The target is glycine cleavage system H protein from Carnobacteriaceae.

Target sequence: MTEKKRYYTEEHEWVEIIEGNTARVGITEHAQEQLGDIVFVDYTSDLQEVAVGDDIVTVESVKSVSDVYAPVSGTVTKQNEQLADAPETVNVSAMDQGWMIEMEISDPSELKHLMDEEAYQAFLAEEEA

Starting minibinder: SLYEIQKEKLENIGRIFGAMNRILKRYEKDPKSVTPAYIDRLRHLIRSLLGEFFSEKDMEEIDKYIDNLLKSKDFKEALEKLAEYIWERR

All structures and effects on binding are computed, reflecting a prediction model's judgement of the interface rather than measurement.

The first candidate carries the binder mutations K29A/R41M. K29, on helix 1, grazes target D46, while R41, on helix 2, rests against target V39, F40 and P87 and hydrogen-bonds to the target backbone at V39, A84 and D85. Predicted binding is reduced. No reliable pose emerges, but methionine's side chain could not replace those bonds.

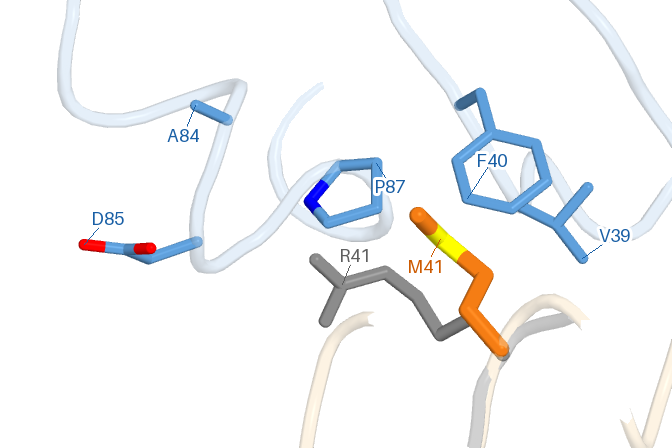
R41M overlaid on the earlier pose, with the old side chain gray, the new one orange, and target V39, F40, A84, D85 and P87 blue. In every panel, a dashed line is a polar contact in that particular model; only those that persist from model to model count as bonds in the text.

R15W/R22I/L49K is also made from the start. R15 forms a salt bridge with target E60 and bonds to the backbone just beyond it, R22 pairs with target D42 and E60, and L49 brushes target V62. This is a poorer predicted binder. Its placement is uncertain, though removing arginines that face acidic groups is a plausible cause.

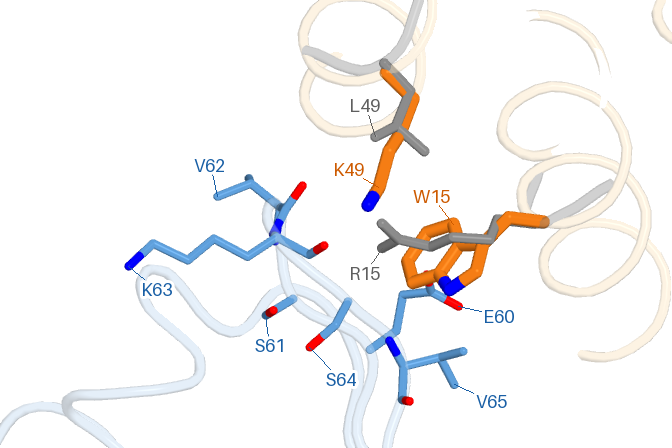
R15W/L49K overlaid on the earlier pose, beside target E60 to V65.

R41N/S48A shortens the arginine lying against target V39, F40 and P87, and removes the hydroxyl of a serine touching target V62. The pair is predicted to be strongly beneficial and is carried forward. N41 and A48 preserve that packing, although the arginine's backbone bonds go. Binder T35 and A37 now reach target D85, and binder H44 meets target V39, while R15 and R22 give up a little contact. Smaller side chains may let helix 2 settle closer, but neither mutation can be credited alone.

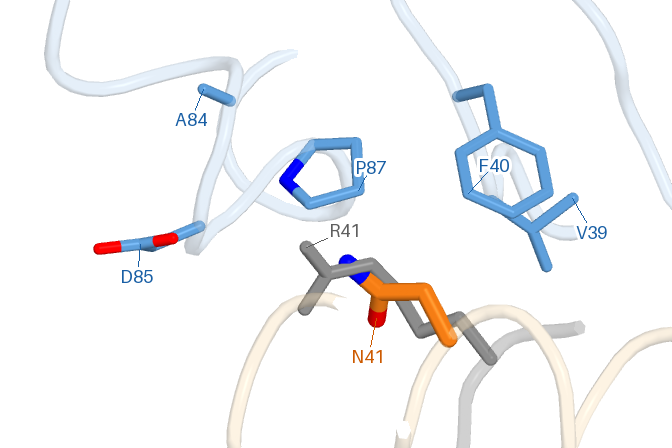
R41N among target V39, F40, A84, D85 and P87.

K29R alters a lysine that now skims target S45. The mutation is predicted to be neutral and is not kept. Arginine adds a hydrogen bond to S45, perhaps worth little at the rim, where water competes for it.

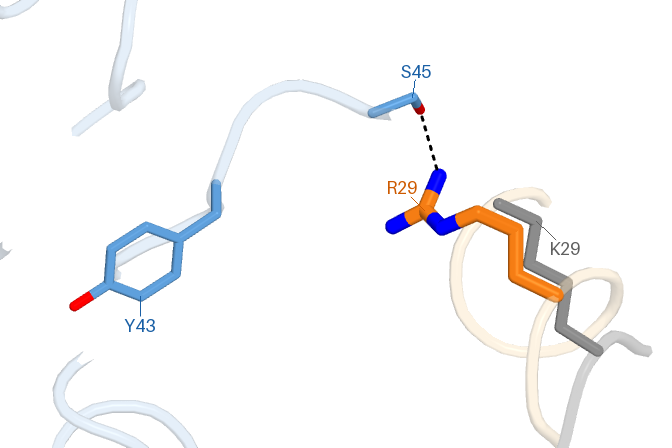
K29R near target Y43 and S45.

A19T enlarges a helix 1 alanine that scarcely reaches target F40 and E60. Predicted binding is improved, making this the best design so far. T19 packs against both and hydrogen-bonds to E60. Threonine, with its methyl and hydroxyl groups, appears well matched to a site between an aromatic ring and a carboxylate.

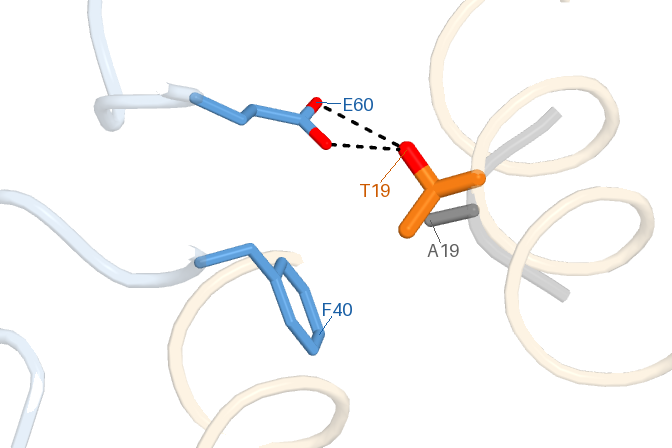
A19T beside target F40 and E60.

R15Q/N41P changes the arginine that engages target E60 and the S61 to K63 backbone, along with the asparagine, which now bonds to the backbone of target V39 and A84. The candidate is far less likely to bind, by the model, and finds no dependable pose. Glutamine lacks the charge, while proline cannot donate hydrogen bonds and may distort helix 2.

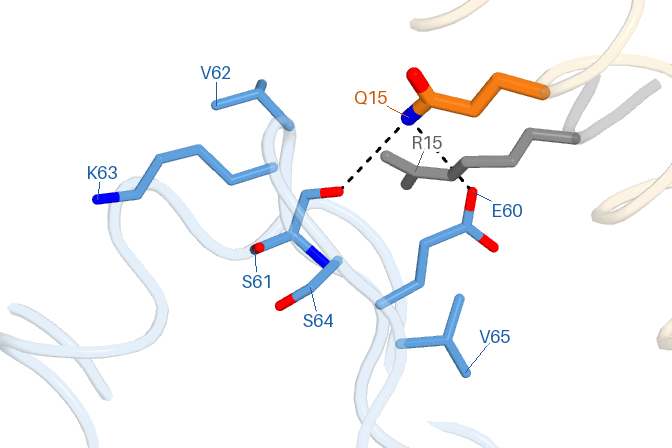
R15Q facing target E60 to V65.

In T35N/L42R/L49A, the loop threonine being replaced hydrogen-bonds to target D85, and the leucines lightly touch target F40 and V62, respectively. The combination is predicted to be severely damaging. Its docking is unresolved; the D85 bond may suffer, or the leucines may be needed to support the binder's own fold.

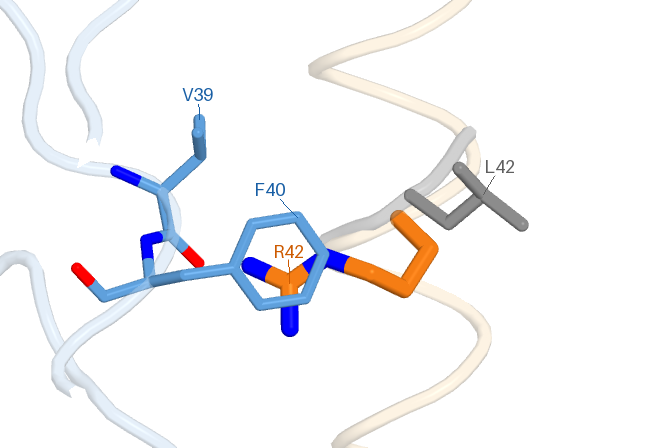
L42R overlaid on the earlier pose, near target V39 and F40.

K29R/L45M/A48E combines the rim mutation near target S45 with changes to L45, against target V39, and A48, against target V62. Predicted binding is greatly reduced. R29 again bonds to target S45, M45 lies against target E60 instead of V39, and E48 stays on V62. Among other losses, binder R22 gives up its salt bridge to target D42. Since K29R alone was neutral earlier, the likelier causes are altered packing at 45 and a charge beside nonpolar valine.

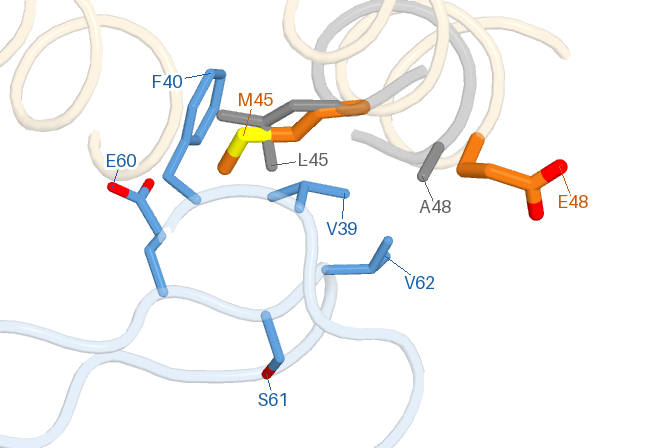
L45M/A48E against target V39, F40 and E60 to V62.

R22A/A48K trims the arginine bridging target D42 and E60 and lengthens the alanine on target V62. The result is a much poorer predicted binder. A22 makes no lasting contact, while K48 still meets V62. Both the missing salt bridges and a bulky, charged residue at 48 could contribute.

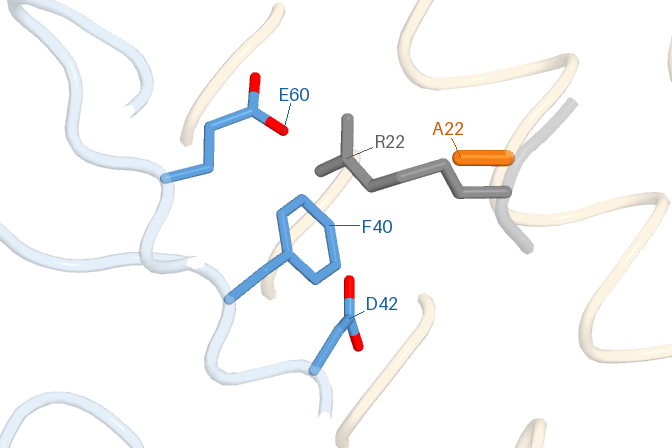
R22A opposite target F40, D42 and E60.

R22Y/Y38L/A48G changes the same positions plus Y38, which lies against target F40 and A84 and hydrogen-bonds to target D42. These mutations are predicted to be strongly deleterious. The model cannot place the binder with confidence. Target D42 presumably loses polar partners, and glycine may loosen the helix.

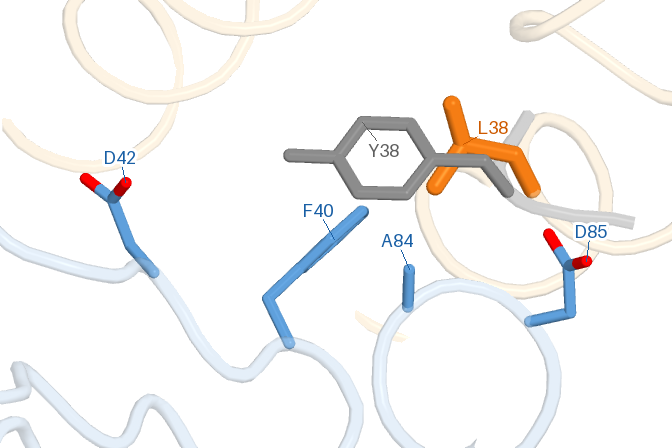
Y38L among target F40, D42, A84 and D85.

A37N replaces a helix 2 alanine that nestles against target D85. The mutation is predicted to be damaging. N37 hardly reaches D85, and binder N41 loses its bond to the target A84 backbone, suggesting that a methyl group fits this close approach better than a larger amide.

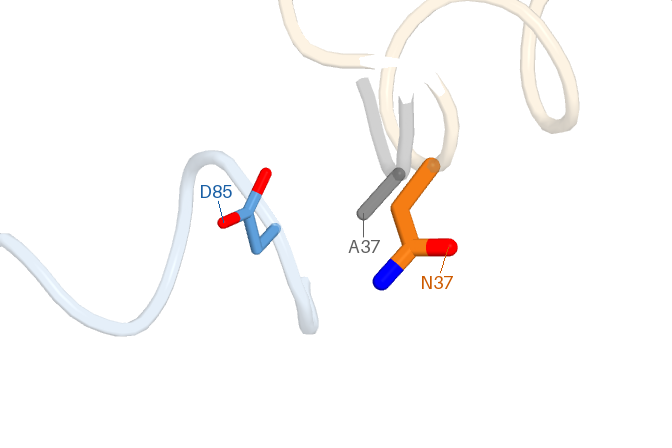
A37N next to target D85.

L42V/L45M reshapes one leucine at the edge of target F40 and another resting on target V39. Predicted binding is sharply reduced, and no clear pose remains. Both replacements are hydrophobic, so shape probably matters here, whether for meeting the target or for holding the helices together.

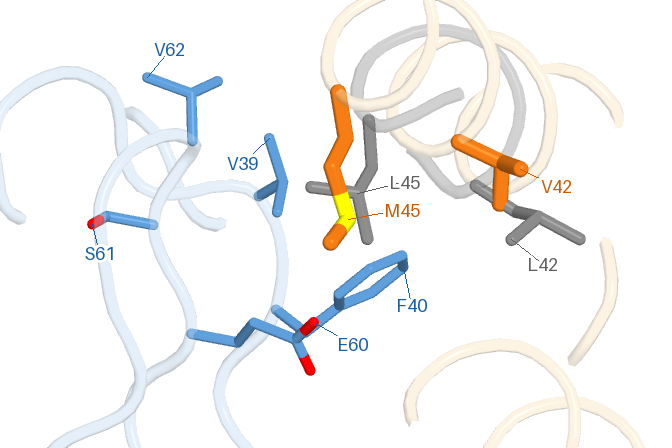
L42V/L45M near target V39, F40 and E60 to V62.

R22E/Y38M/N41V alters the binder's partners for target D42 and E60, together with the asparagine bonded to the target backbone. By the model, this candidate is much less likely to bind. Its contacts cannot be assigned, but E22 would be expected to repel the acids, and neither methionine nor valine has a side-chain hydrogen-bond donor.

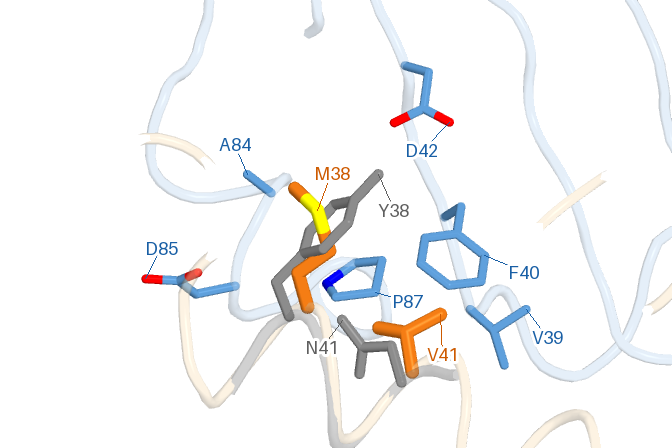
Y38M/N41V overlaid on the earlier pose, with target V39, F40, D42, A84, D85 and P87.

G18R/R26K/H44K changes a glycine with no regular target contact, an arginine paired with target D42, and a histidine against target D37 and V39. The set is predicted to be advantageous and joins the best design so far. R18 finds no stable partner, K26 only grazes target D42 and A84, and K44 retains V39. Binder N41 loses its bond to target A84, but R22 and Y38 gain packing against target D42, and R22 also against target T58. The benefit may be indirect, as the mutated residues' own contacts do not explain it.

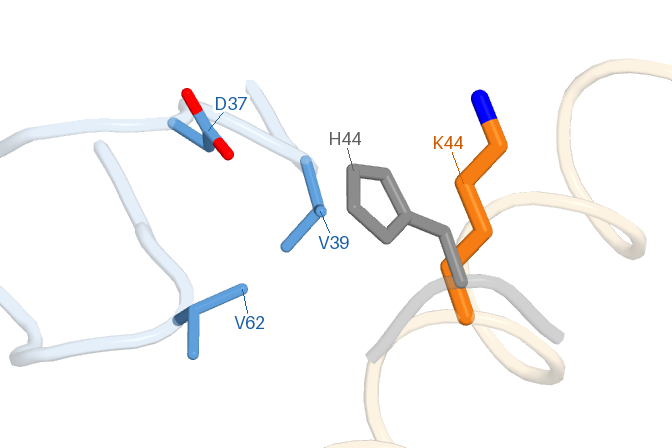
H44K beside target D37, V39 and V62.

R22A/A37I/L49D replaces that arginine on target D42, T58 and E60, the alanine on target D85, and the leucine bordering target V62. This is a far poorer predicted binder, with no trustworthy pose. Lost salt bridges, crowding at 37 and a charge in place of leucine are all possible causes.

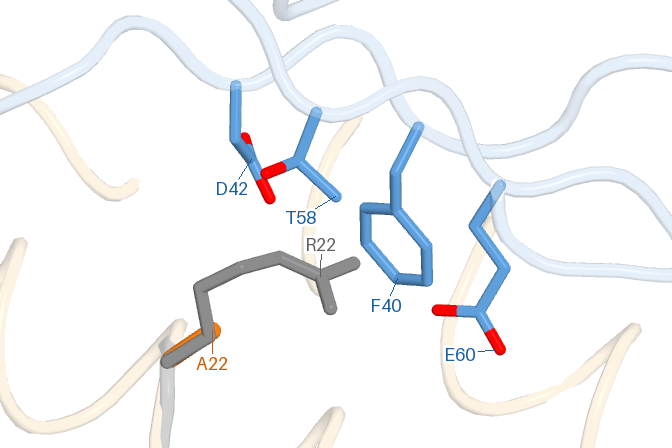
R22A overlaid on the earlier pose, facing target F40, D42, T58 and E60.

R15E/T35A/N41M changes residues bonded, respectively, to target E60 and its neighbouring backbone, target D85, and the target V39 backbone. The combination is predicted to be highly deleterious. No convincing complex is modelled; charge reversal beside E60 probably compounds the removal of hydrogen-bond donors.

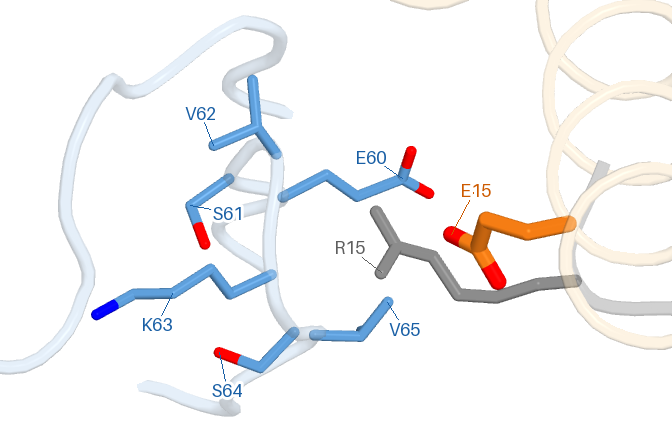
R15E alongside target E60 to V65.

L42E/L45T substitutes the leucine bordering target F40 and the one against target V39 and E60. Predicted binding is greatly reduced. The binder's position is again uncertain, but polar side chains would likely weaken the hydrophobic face of helix 2.

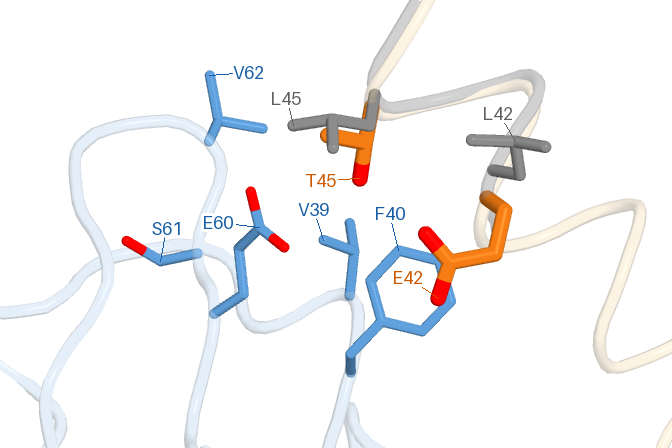
L42E/L45T overlaid on the earlier pose, near target V39, F40 and E60 to V62.

The best design overall carries G18R/A19T/R26K/R41N/H44K/S48A. It is a far better predicted binder than the start, with a confidently modelled interface.

Final sequence: SLYEIQKEKLENIGRIFRTMNRILKKYEKDPKSVTPAYIDNLRKLIRALLGEFFSEKDMEEIDKYIDNLLKSKDFKEALEKLAEYIWERR

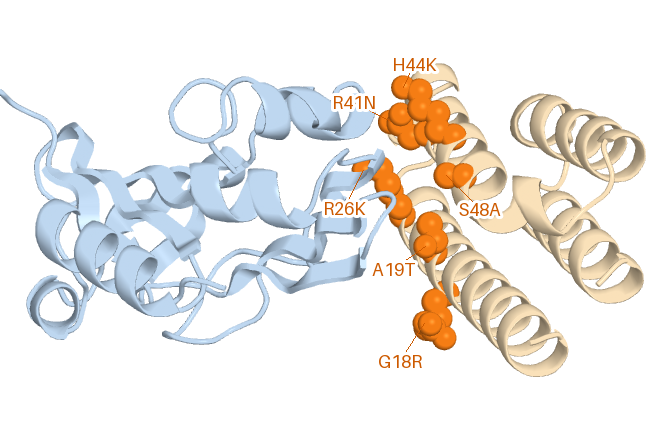
The final complex, with the target pale blue, the binder pale orange, and side chains that differ from the start as orange spheres.

The predictions favor a binder that covers target V39, F40 and V62 while offering positive charges and hydrogen-bond donors to the nearby acids and backbone. On helix 1, this means arginine at 15 for target E60 and the S61 to K63 backbone, and arginine at 22 for target D42 and E60. Threonine at 19, the only gain traced to a single mutation, serves both target F40 and E60, and binder I23 adds nonpolar contact with F40.

In the loop and helix 2, the favored arrangement sets T35 and a small A37 against target D85, Y38 across target F40 and D42, and a compact, polar N41 at the target V39 backbone. Binder K44 and L45 cover V39, and A48 meets target V62.

The predictions disfavor removing or reversing the charges at 15 and 22, enlarging 37, putting proline or other nonpolar residues at 41, replacing the leucines at 42 and 45, and placing long, charged side chains at 48. Except at 37, these cautions rest on combined mutations, so each position's share remains an inference.